# Nanobody substitutions against ribosome-binding factor A

The target is ribosome-binding factor A from Flavobacteriales.

Target sequence: MDSNRQRKVNQLLQEELAEIFRQQSADIGKNLLISVTEVKISVDLSTAKVYLSIFPPEKRSDLIEEIGIVKSQIRKILGLKLAKQLRRIPELIFRLDTTLDDIEKINKALKDGDENNILNK

Starting nanobody, numbered sequentially from its first residue: QVQLQESGGGLVQAGGSLRLSCAASGNTYIIITMGWYRQAPGKEREFVAAILGGSTTFYADSVKGRFTISRDNAKNTVYLQMNSLKPEDTAVYYCASNGGTYWGQGTQVTVSS

Predicted structure:
């Protein structure tokens, strides 16, 4: 369970990271959408996992790698924006949000199970 | 603050090539995206190409396959290789960073028929 402080920091980081990614894609338009779906900060507030949804799907692998490469630039922008609100910006770990992929795996397993599984009704 | 300076524009025959450069200076440690825009006389400025990080690129449909954007991180410089140029590519080309937060002064590209 997240503490009230963890929840406040999670929301603050989610809002500011969303703005940073929106800025980068503003004129690229329909060719790129990066959404921050969740932020989970550690109990000691030292590390934040940042979950991203990326569209189009074919850009996901390239973009998650490149975002990792520019992580220090992202932290510096956050530091400039949040200097009065946070004493220190946590280390950022960017992850792909796989929720839709997980749902598709479950749906495929149910269909494939019908073909290969004794439980096929 | 980020300052951007374009170079490499000029006059070229249709079918020819040019390579534009954009050097960034100042607070370059905040740059995530660099790109190119262009504005032809009587038209609004339009997106041409962008690069995020070192290798993820985006192009307007009108230039795909003809233009290539690349970046030299060591020099804080982005390049636009423009091949198979057409008269409709004639415009002032602007370098921009972070989705248009910072702009260069522009360099003229003129493609004669």
């Amino acid at each position: 369970m997240d503490s009230n402080r963890q929840r406040k920091v999670n929301q603050l980081l989610q809002e500011e990271l969303a703005e940073i990614f929106r800025q980068q894609s503003a004129d690229i338009g329909k060719n790129l959408l990066i959404s921050v779906t969740e932020v989970k900060i550690s109990v000691d507030l030292s590390t934040a996992k940042v979950y991203l949804s990326i569209f189009p799907p074919e850009k996901r692998s390239d973009l998650i790698e490149e975002i990792g490469i520019v992580k220090s630039q992202i932290r510096k922008i956050l530091g400039l924006k949040l200097a009065k609100q946070l004493r220190r910006i946590p280390e950022l770990i960017f992850r792909l949000d796989t929720t839709l992929d997980d749902i598709e795996k479950i749906n495929k397993a149910l269909k494939d199970g019908d073909e290969n599984n004794i439980l096929n009704k | 603050q980020v300052q951007l300076q374009e170079s490499g524009g000029g006059l070229v025959q249709a079918g020819g090539s040019l390579r534009l450069s954009c050097a960034a200076s100042g607070n370059t440690y905040i740059i995530i995206t660099m790109g190119w825009y262009r504005q032809a006389p009587g038209k609004e400025r339009e997106f041409v190409a962008a690069i995020l990080g070192g290798s993820t690129t985006f192009y307007a449909d009108s230039v795909k396959g003809r233009f290539t954007i690349s970046r030299d991180n060591a020099k804080n410089t982005v390049y636009l290789q423009m091949n198979s140029l057409k008269p409709e590519d004639t415009a002032v080309y602007y370098c921009a960073s972070n989705g248009g937060t910072y702009w260069g002064q522009g360099t003229q590209v003129t493609v004669s028929s």

Every structure and binding outcome here is a computational estimate drawn from predicted interfaces; none has been measured.

## CDR2 beside E66 and K59

The first design carries G53V. G53 sits in the binder's CDR2 and only grazes E66 and V70 on the target. Here G53V is predicted to lower binding. V53 does gain contacts of its own: a backbone hydrogen bond to E66 and packing against V70. T56 also picks up hydrogen bonds to E66. In exchange, I32 loses I77, L52 loses L63, and the S55 side chain gives up its hydrogen bond to E66. The added bulk probably shifts the neighbouring residues, costing more than it brings. The baseline remains the starting nanobody.

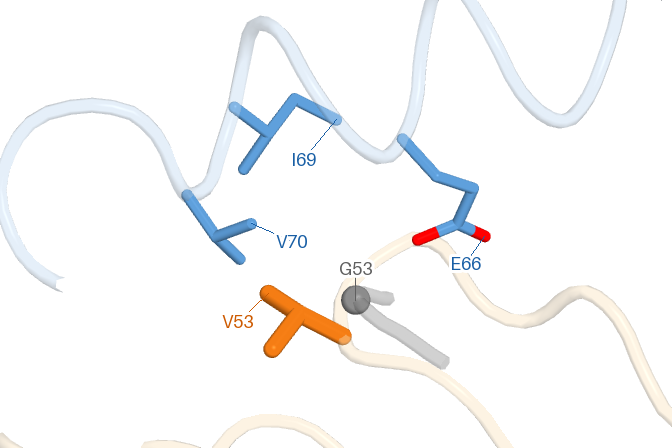
Close-up of G53V with target residues E66, I69 and V70 in blue; the old side chain is gray and the new one orange. Each close-up shows one of several predicted models, with close polar atoms joined by dashes; some don't hold up in repeat predictions, and the text doesn't count them.

The next design is F58V, at the far end of CDR2. F58 lays its ring against I28, L32 and the chain of K59. If we introduce F58V, what we will see is, by prediction, much looser binding. The model no longer settles on a reliable placement, so V58 has no contacts worth reading. The likely reason is size: valine offers far less surface than phenylalanine to cover those three residues. F58 stays in the baseline.

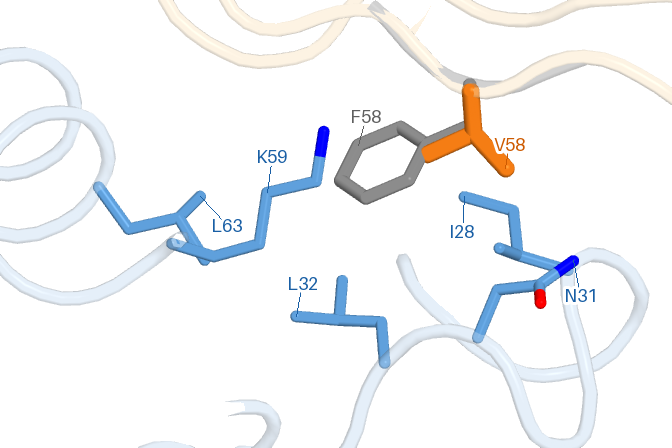
Close-up of F58V, laid onto the earlier design's pose, with target residues I28, N31, L32, K59 and L63.

## Three loops around Q24, D27 and L63

This design combines I32R in CDR1 with N98Y, G99D and T101L in CDR3. In the baseline, I32 packs against Q24 and I77, N98 rests on Q24, G99 lies close to Q23, Q24 and D27, and T101 hydrogen-bonds to Q23. Predicted binding verdict, I32R, N98Y, G99D and T101L in the binder: much worsened. No trustworthy pose emerges, so the four effects cannot be separated. One plausible problem is charge, since D99 would bring a second acid near D27. None of the four is kept.

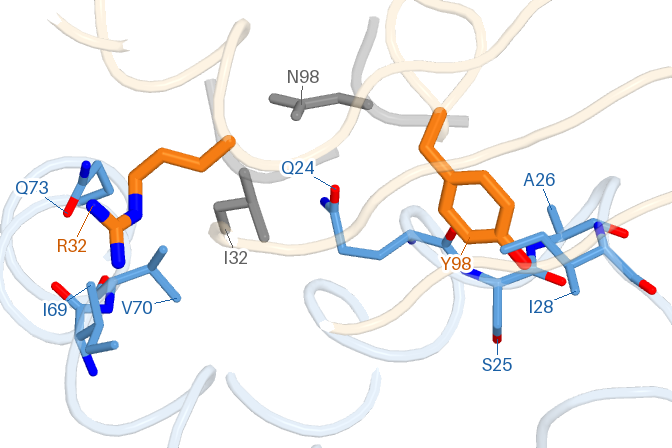
Close-up of I32R and N98Y, laid onto the earlier design's pose, with target residues Q24, S25, A26, I28, I69, V70 and Q73.

Two CDR2 substitutions come next, L52I and T56R. L52 packs against L63 and E66, and T56 also leans on L63. Computed for L52I with T56R: much weaker predicted binding to the target. The model gives no dependable contacts for either new residue. Arginine places a long, charged chain beside apolar L63, which may be unfavorable, but the pair was never split, so the isoleucine could matter as much. The baseline is unchanged.

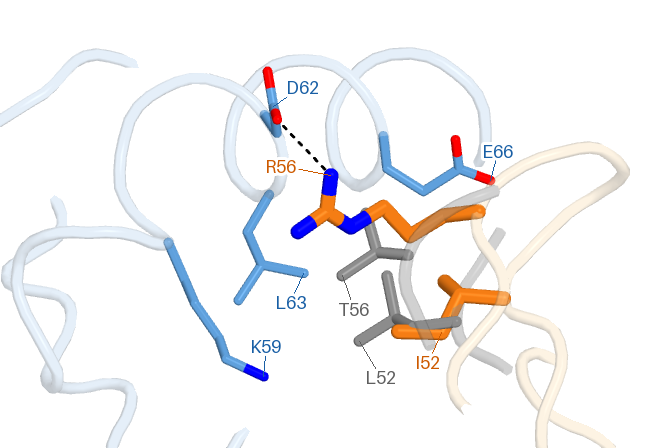
Close-up of T56R and L52I with target residues K59, D62, L63 and E66.

The following design pairs T33S in CDR1 with G99R in CDR3. T33 hydrogen-bonds to Q24, while G99 makes only slight contact with Q23, Q24 and D27. T33S with G99R leaves the predicted hold of the binder on the target, versus the baseline, far looser. Again there is no pose firm enough to interpret. An arginine might have been expected to suit acidic D27, so the difficulty may be its bulk where glycine had no side chain. T33 and G99 are retained.

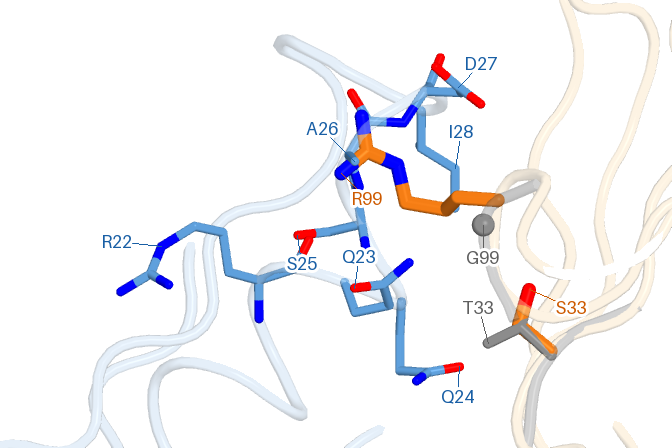
Close-up of G99R and T33S, laid onto the earlier design's pose, with target residues R22, Q23, Q24, S25, A26, D27 and I28.

Next come A50D in CDR2 and G100Y in CDR3. A50 is a small residue packed against I28; G100 sits near D27 with little contact. The A50D and G100Y mutations are predicted to compromise affinity for the target severely. The interface cannot be placed with confidence. Setting a charged aspartate against apolar I28 is a reasonable suspect, though the tyrosine arrived with it and may share the blame. Neither goes forward.

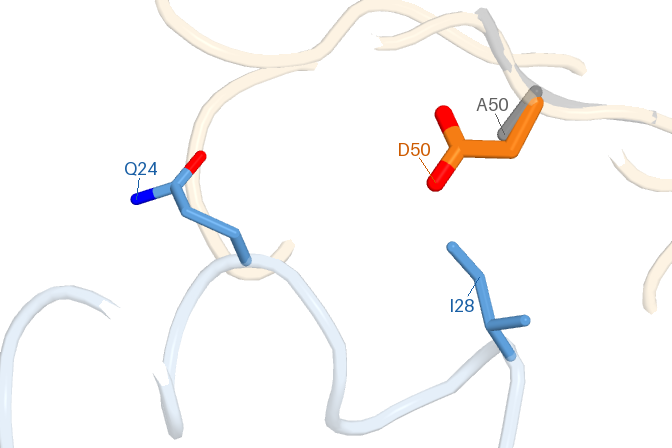
Close-up of A50D, laid onto the earlier design's pose, with target residues Q24 and I28.

Another design spans all three loops: I31D and I32D in CDR1, L52M in CDR2 and G100D in CDR3. I31 brushes Q73, I32 packs on Q24 and I77, L52 covers L63 and E66, and G100 lies near D27. Here the four together are predicted to lower binding sharply. No contact of the new residues can be trusted. Three added acids, one beside apolar I77 and another near D27, make an unfavorable charge pattern likely, but the set does not isolate any of them. The baseline still stands.

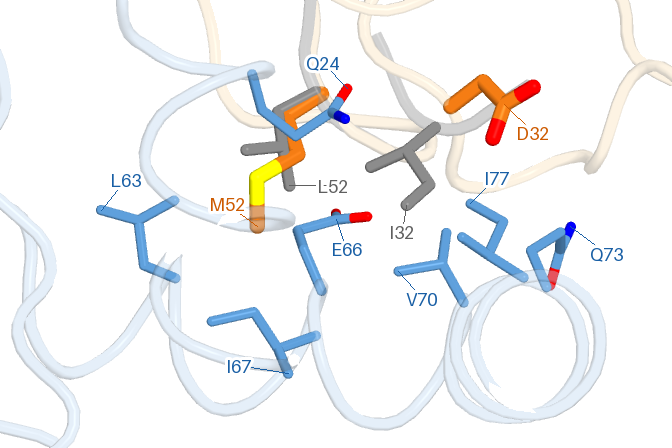
Close-up of L52M and I32D, laid onto the earlier design's pose, with target residues Q24, L63, E66, I67, V70, Q73 and I77.

The next set is I31W in CDR1, G54H and T56L in CDR2, and G99L in CDR3. I31 and G99 touch the target only lightly, G54 gives E66 a backbone hydrogen bond, and T56 packs on L63. If we introduce this set, what we will see is, by prediction, looser binding. Yet the model shows plenty of new contact. W31 reaches V70, H54 keeps its bond to E66 and adds I69, and L56 covers D62, L63 and E66. L99 packs on Q23 and makes backbone hydrogen bonds to Q23 and D27. The visible loss is I30 from I77, and the contacts do not really explain the outcome. The set is dropped.

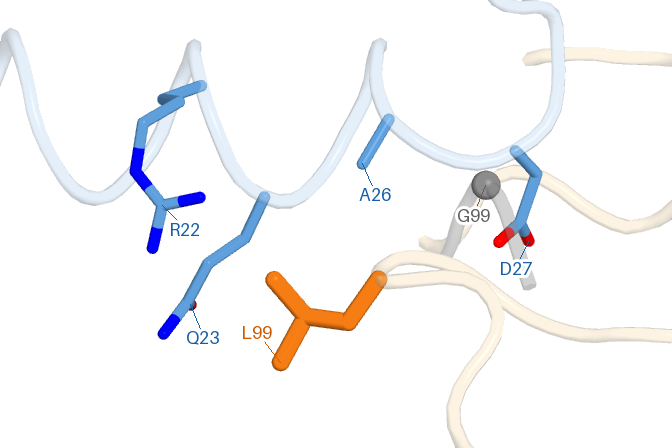
Close-up of G99L, with the old binder laid onto the new pose, and target residues R22, Q23, A26 and D27.

## CDR1 and CDR2 along the helical face

I30H in CDR1 is now joined with G54V in CDR2. I30 packs against I77, and G54 bonds to E66 through its backbone. Predicted binding verdict, I30H and G54V in the binder: much improved. H30 keeps I77 and gains a backbone hydrogen bond to Q24; V54 preserves the bond to E66. Next door, Y29 gains a backbone hydrogen bond to Q73 and packing on I77 and L80. Some contacts disappear: I32 with I77, Y37's hydrogen bond to D27, and N98 with Q24. Extra apolar contact from Y29 may help, but the credit cannot be divided between the two substitutions. Both enter the baseline.

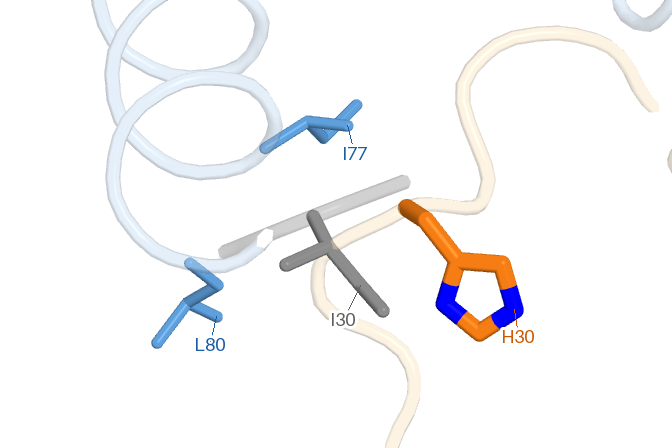
Close-up of I30H with target residues I77 and L80.

On that new baseline, the next design has T33H in CDR1 and G99L in CDR3. T33 now hydrogen-bonds to Q24 through both its backbone and side chain and packs on Q24 and I28. G99 makes backbone hydrogen bonds to Q23 and D27. Computed for T33H with G99L: much weaker predicted binding to the target. The pose is too uncertain to assign new contacts. Histidine is larger than the threonine it replaces in a closely packed spot, which may be the trouble, though G99L is not excluded. Both original residues remain.

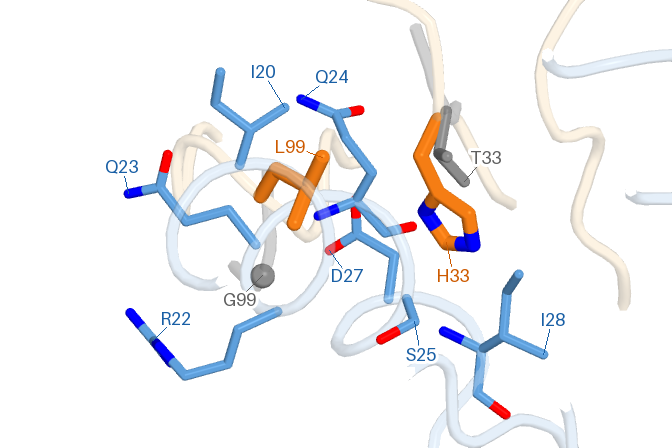
Close-up of G99L and T33H, laid onto the earlier design's pose, with target residues I20, R22, Q23, Q24, S25, D27 and I28.

L52F then stands alone in CDR2, where L52 packs on L63 and E66. L52F leaves the predicted hold of the binder on the target, versus the baseline, tighter. F52 keeps both partners and extends to I34 and I67, while the T33 side chain loses its hydrogen bond to Q24. A larger aromatic side chain probably covers more of this apolar patch, and because the substitution is single, the gain belongs to it. F52 joins the baseline.

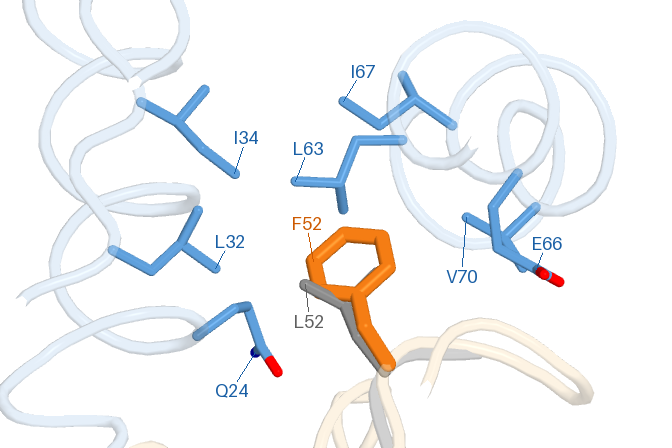
Close-up of L52F with target residues Q24, L32, I34, L63, E66, I67 and V70.

The next design carries Y29T and I32Q in CDR1, F52Q in CDR2 and G99W in CDR3. Y29 packs on K76, I77 and L80 and bonds to Q73 through its backbone. I32 packs on Q24, V70 and Q73, with a backbone bond to Q24. F52 covers I34, L63, E66 and I67, and G99 pairs with Q23 backbone to backbone. The Y29T, I32Q, F52Q and G99W mutations are predicted to compromise affinity for the target severely. No reliable interface remains to describe. Polar glutamine in place of F52's ring is a poor match for the apolar patch, though four changes came at once. All are set aside.

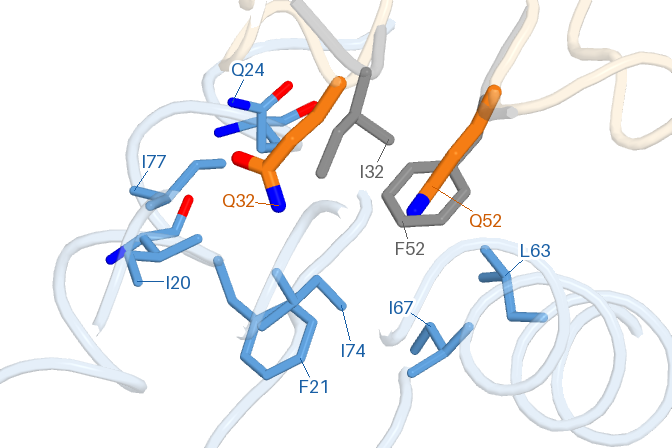
Close-up of I32Q and F52Q, laid onto the earlier design's pose, with target residues I20, F21, Q24, L63, I67, I74 and I77.

I31Y is another single substitution, in CDR1. I31 gives Q73 a backbone hydrogen bond. Here I31Y is predicted to lower binding by a large margin. Y31 finds no lasting partner on the target. T28 gains a backbone hydrogen bond to Q73, but Y29 loses its own, and H30 loses both its backbone bond to Q24 and its packing on I77. The bulkier ring seems to fit poorly here and to disturb the rest of the loop. I31 is kept.

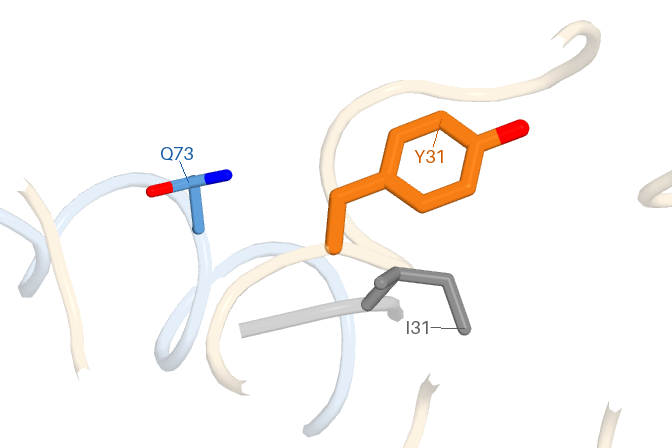
Close-up of I31Y with target residue Q73.

## CDR1 and CDR3 beside K76 and Q23, with CDR2 between

Four substitutions come together next: Y29D and H30I in CDR1, F52W and S55A in CDR2. Y29 packs on K76, I77 and L80 and H30 on I77, each with a backbone hydrogen bond to the target. F52 covers I34, L63, E66 and I67, and S55 bonds to E66 through both backbone and side chain. If we introduce this set, what we will see is, by prediction, tighter binding. D29 forms a salt bridge with K76, and I30 packs on K76 and I77. W52 keeps all of F52's partners and adds F21, Q24, L32 and V70. A55 retains only the backbone bond. I32 gains I74 and I77, while several CDR1 backbone hydrogen bonds to Q73 and Q24 vanish. Opposite charge at K76 and a broader aromatic surface are likely contributors, but their shares are unknown. All four enter the baseline.

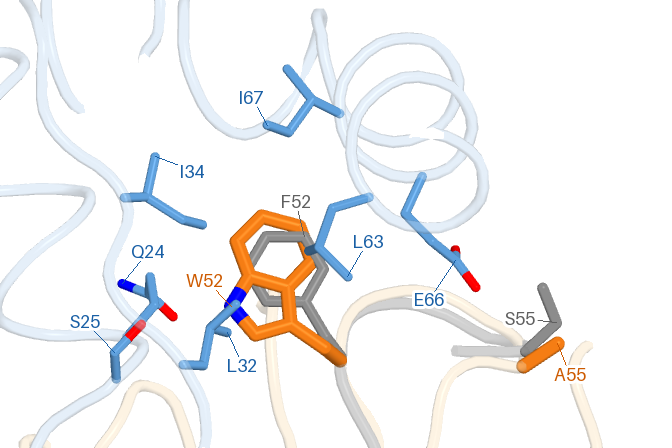
Close-up of F52W and S55A with target residues Q24, S25, L32, I34, L63, E66 and I67.

I30L in CDR1 is then paired with N98V in CDR3. I30 packs on K76 and I77; N98 packs on Q24 and makes a backbone hydrogen bond to Q23. Predicted binding verdict, I30L and N98V in the binder: worsened. L30 trades I77 for L80, and V98 spreads over Q24, S25 and A26. CDR1 gains backbone hydrogen bonds to Q73 and Q24, but those from N98, G99 and T101 to Q23 are all lost, as is V54's packing on I69. The weakened polar contact with Q23 may outweigh the gains. The baseline keeps I30 and N98.

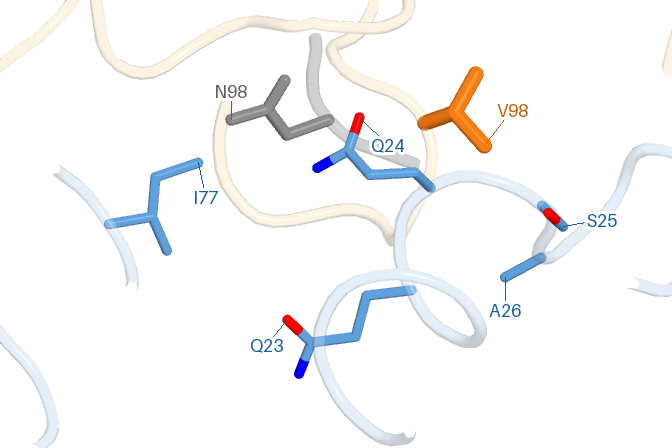
Close-up of N98V with target residues Q23, Q24, S25, A26 and I77.

The next design joins I32L and T33S in CDR1, T57S in CDR2 and G100P in CDR3. I32 packs on Q24, Q73, I74 and I77; T33 packs on and hydrogen-bonds to Q24; T57 and G100 only skim K59 and Q23. Computed for I32L, T33S, T57S and G100P: much weaker predicted binding to the target. L32 swaps Q24 for V70, S33 keeps the hydrogen bond but not the packing, S57 changes little, and P100 packs on D27. N98 and G99 lose their backbone bonds to Q23. Proline's rigidity may disturb CDR3, though no single change is isolated. The baseline stands.

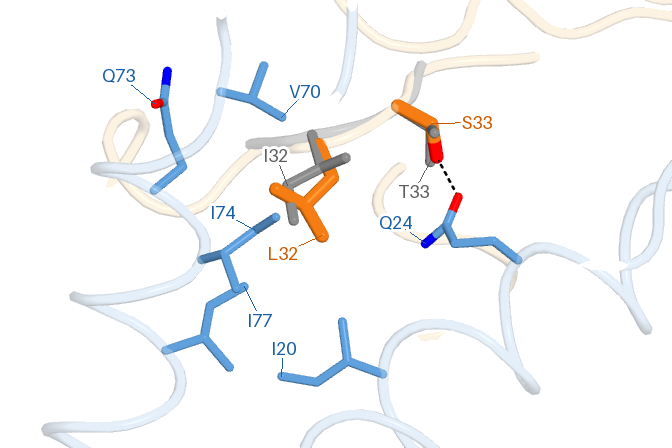
Close-up of I32L and T33S with target residues I20, Q24, V70, Q73, I74 and I77.

## The whole interface

The overall best is the baseline carrying Y29D, L52W, G54V and S55A, predicted to bind far better than the starting nanobody.

Final sequence: QVQLQESGGGLVQAGGSLRLSCAASGNTDIIITMGWYRQAPGKEREFVAAIWGVATTFYADSVKGRFTISRDNAKNTVYLQMNSLKPEDTAVYYCASNGGTYWGQGTQVTVSS

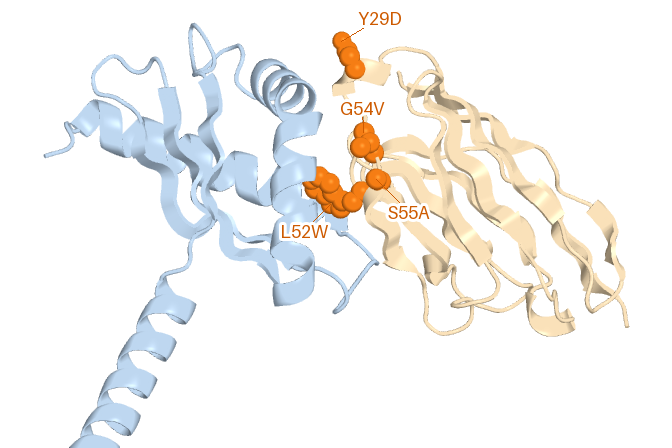
The whole final complex, with the target pale blue, the binder pale orange, and the side chains that differ from the start shown as orange spheres.

## What this target wants from a binder

The predictions favor a large aromatic side chain at position 52, over the target's apolar patch of L32, I34, L63 and I67. Phenylalanine improves on leucine by itself, and tryptophan appears in a further gain shared with other changes. Isoleucine, methionine and glutamine there all fell in losing sets. F58 should stay aromatic over I28, L32 and K59, since valine alone is predicted to be costly.

In CDR1, an acid at position 29 suits K76, although its benefit was not isolated. Position 30 accepts isoleucine or histidine beside I77. I31 should not become tyrosine, and I32 is best left as an apolar residue against I74 and I77; even leucine there came in a losing set. T33 is worth keeping for Q24.

Near E66, valine at 54 and alanine at 55 are compatible with the backbone hydrogen bonds, while G53 is better left small. In CDR3, the safest course is to keep N98, G99, G100 and T101, which sit close to Q23, Q24 and D27. Every replacement tried there accompanied a predicted loss, though never alone, so the caution is firmer than the explanation. Above all, avoid placing charge against the apolar patches or bulk where glycine fits closely.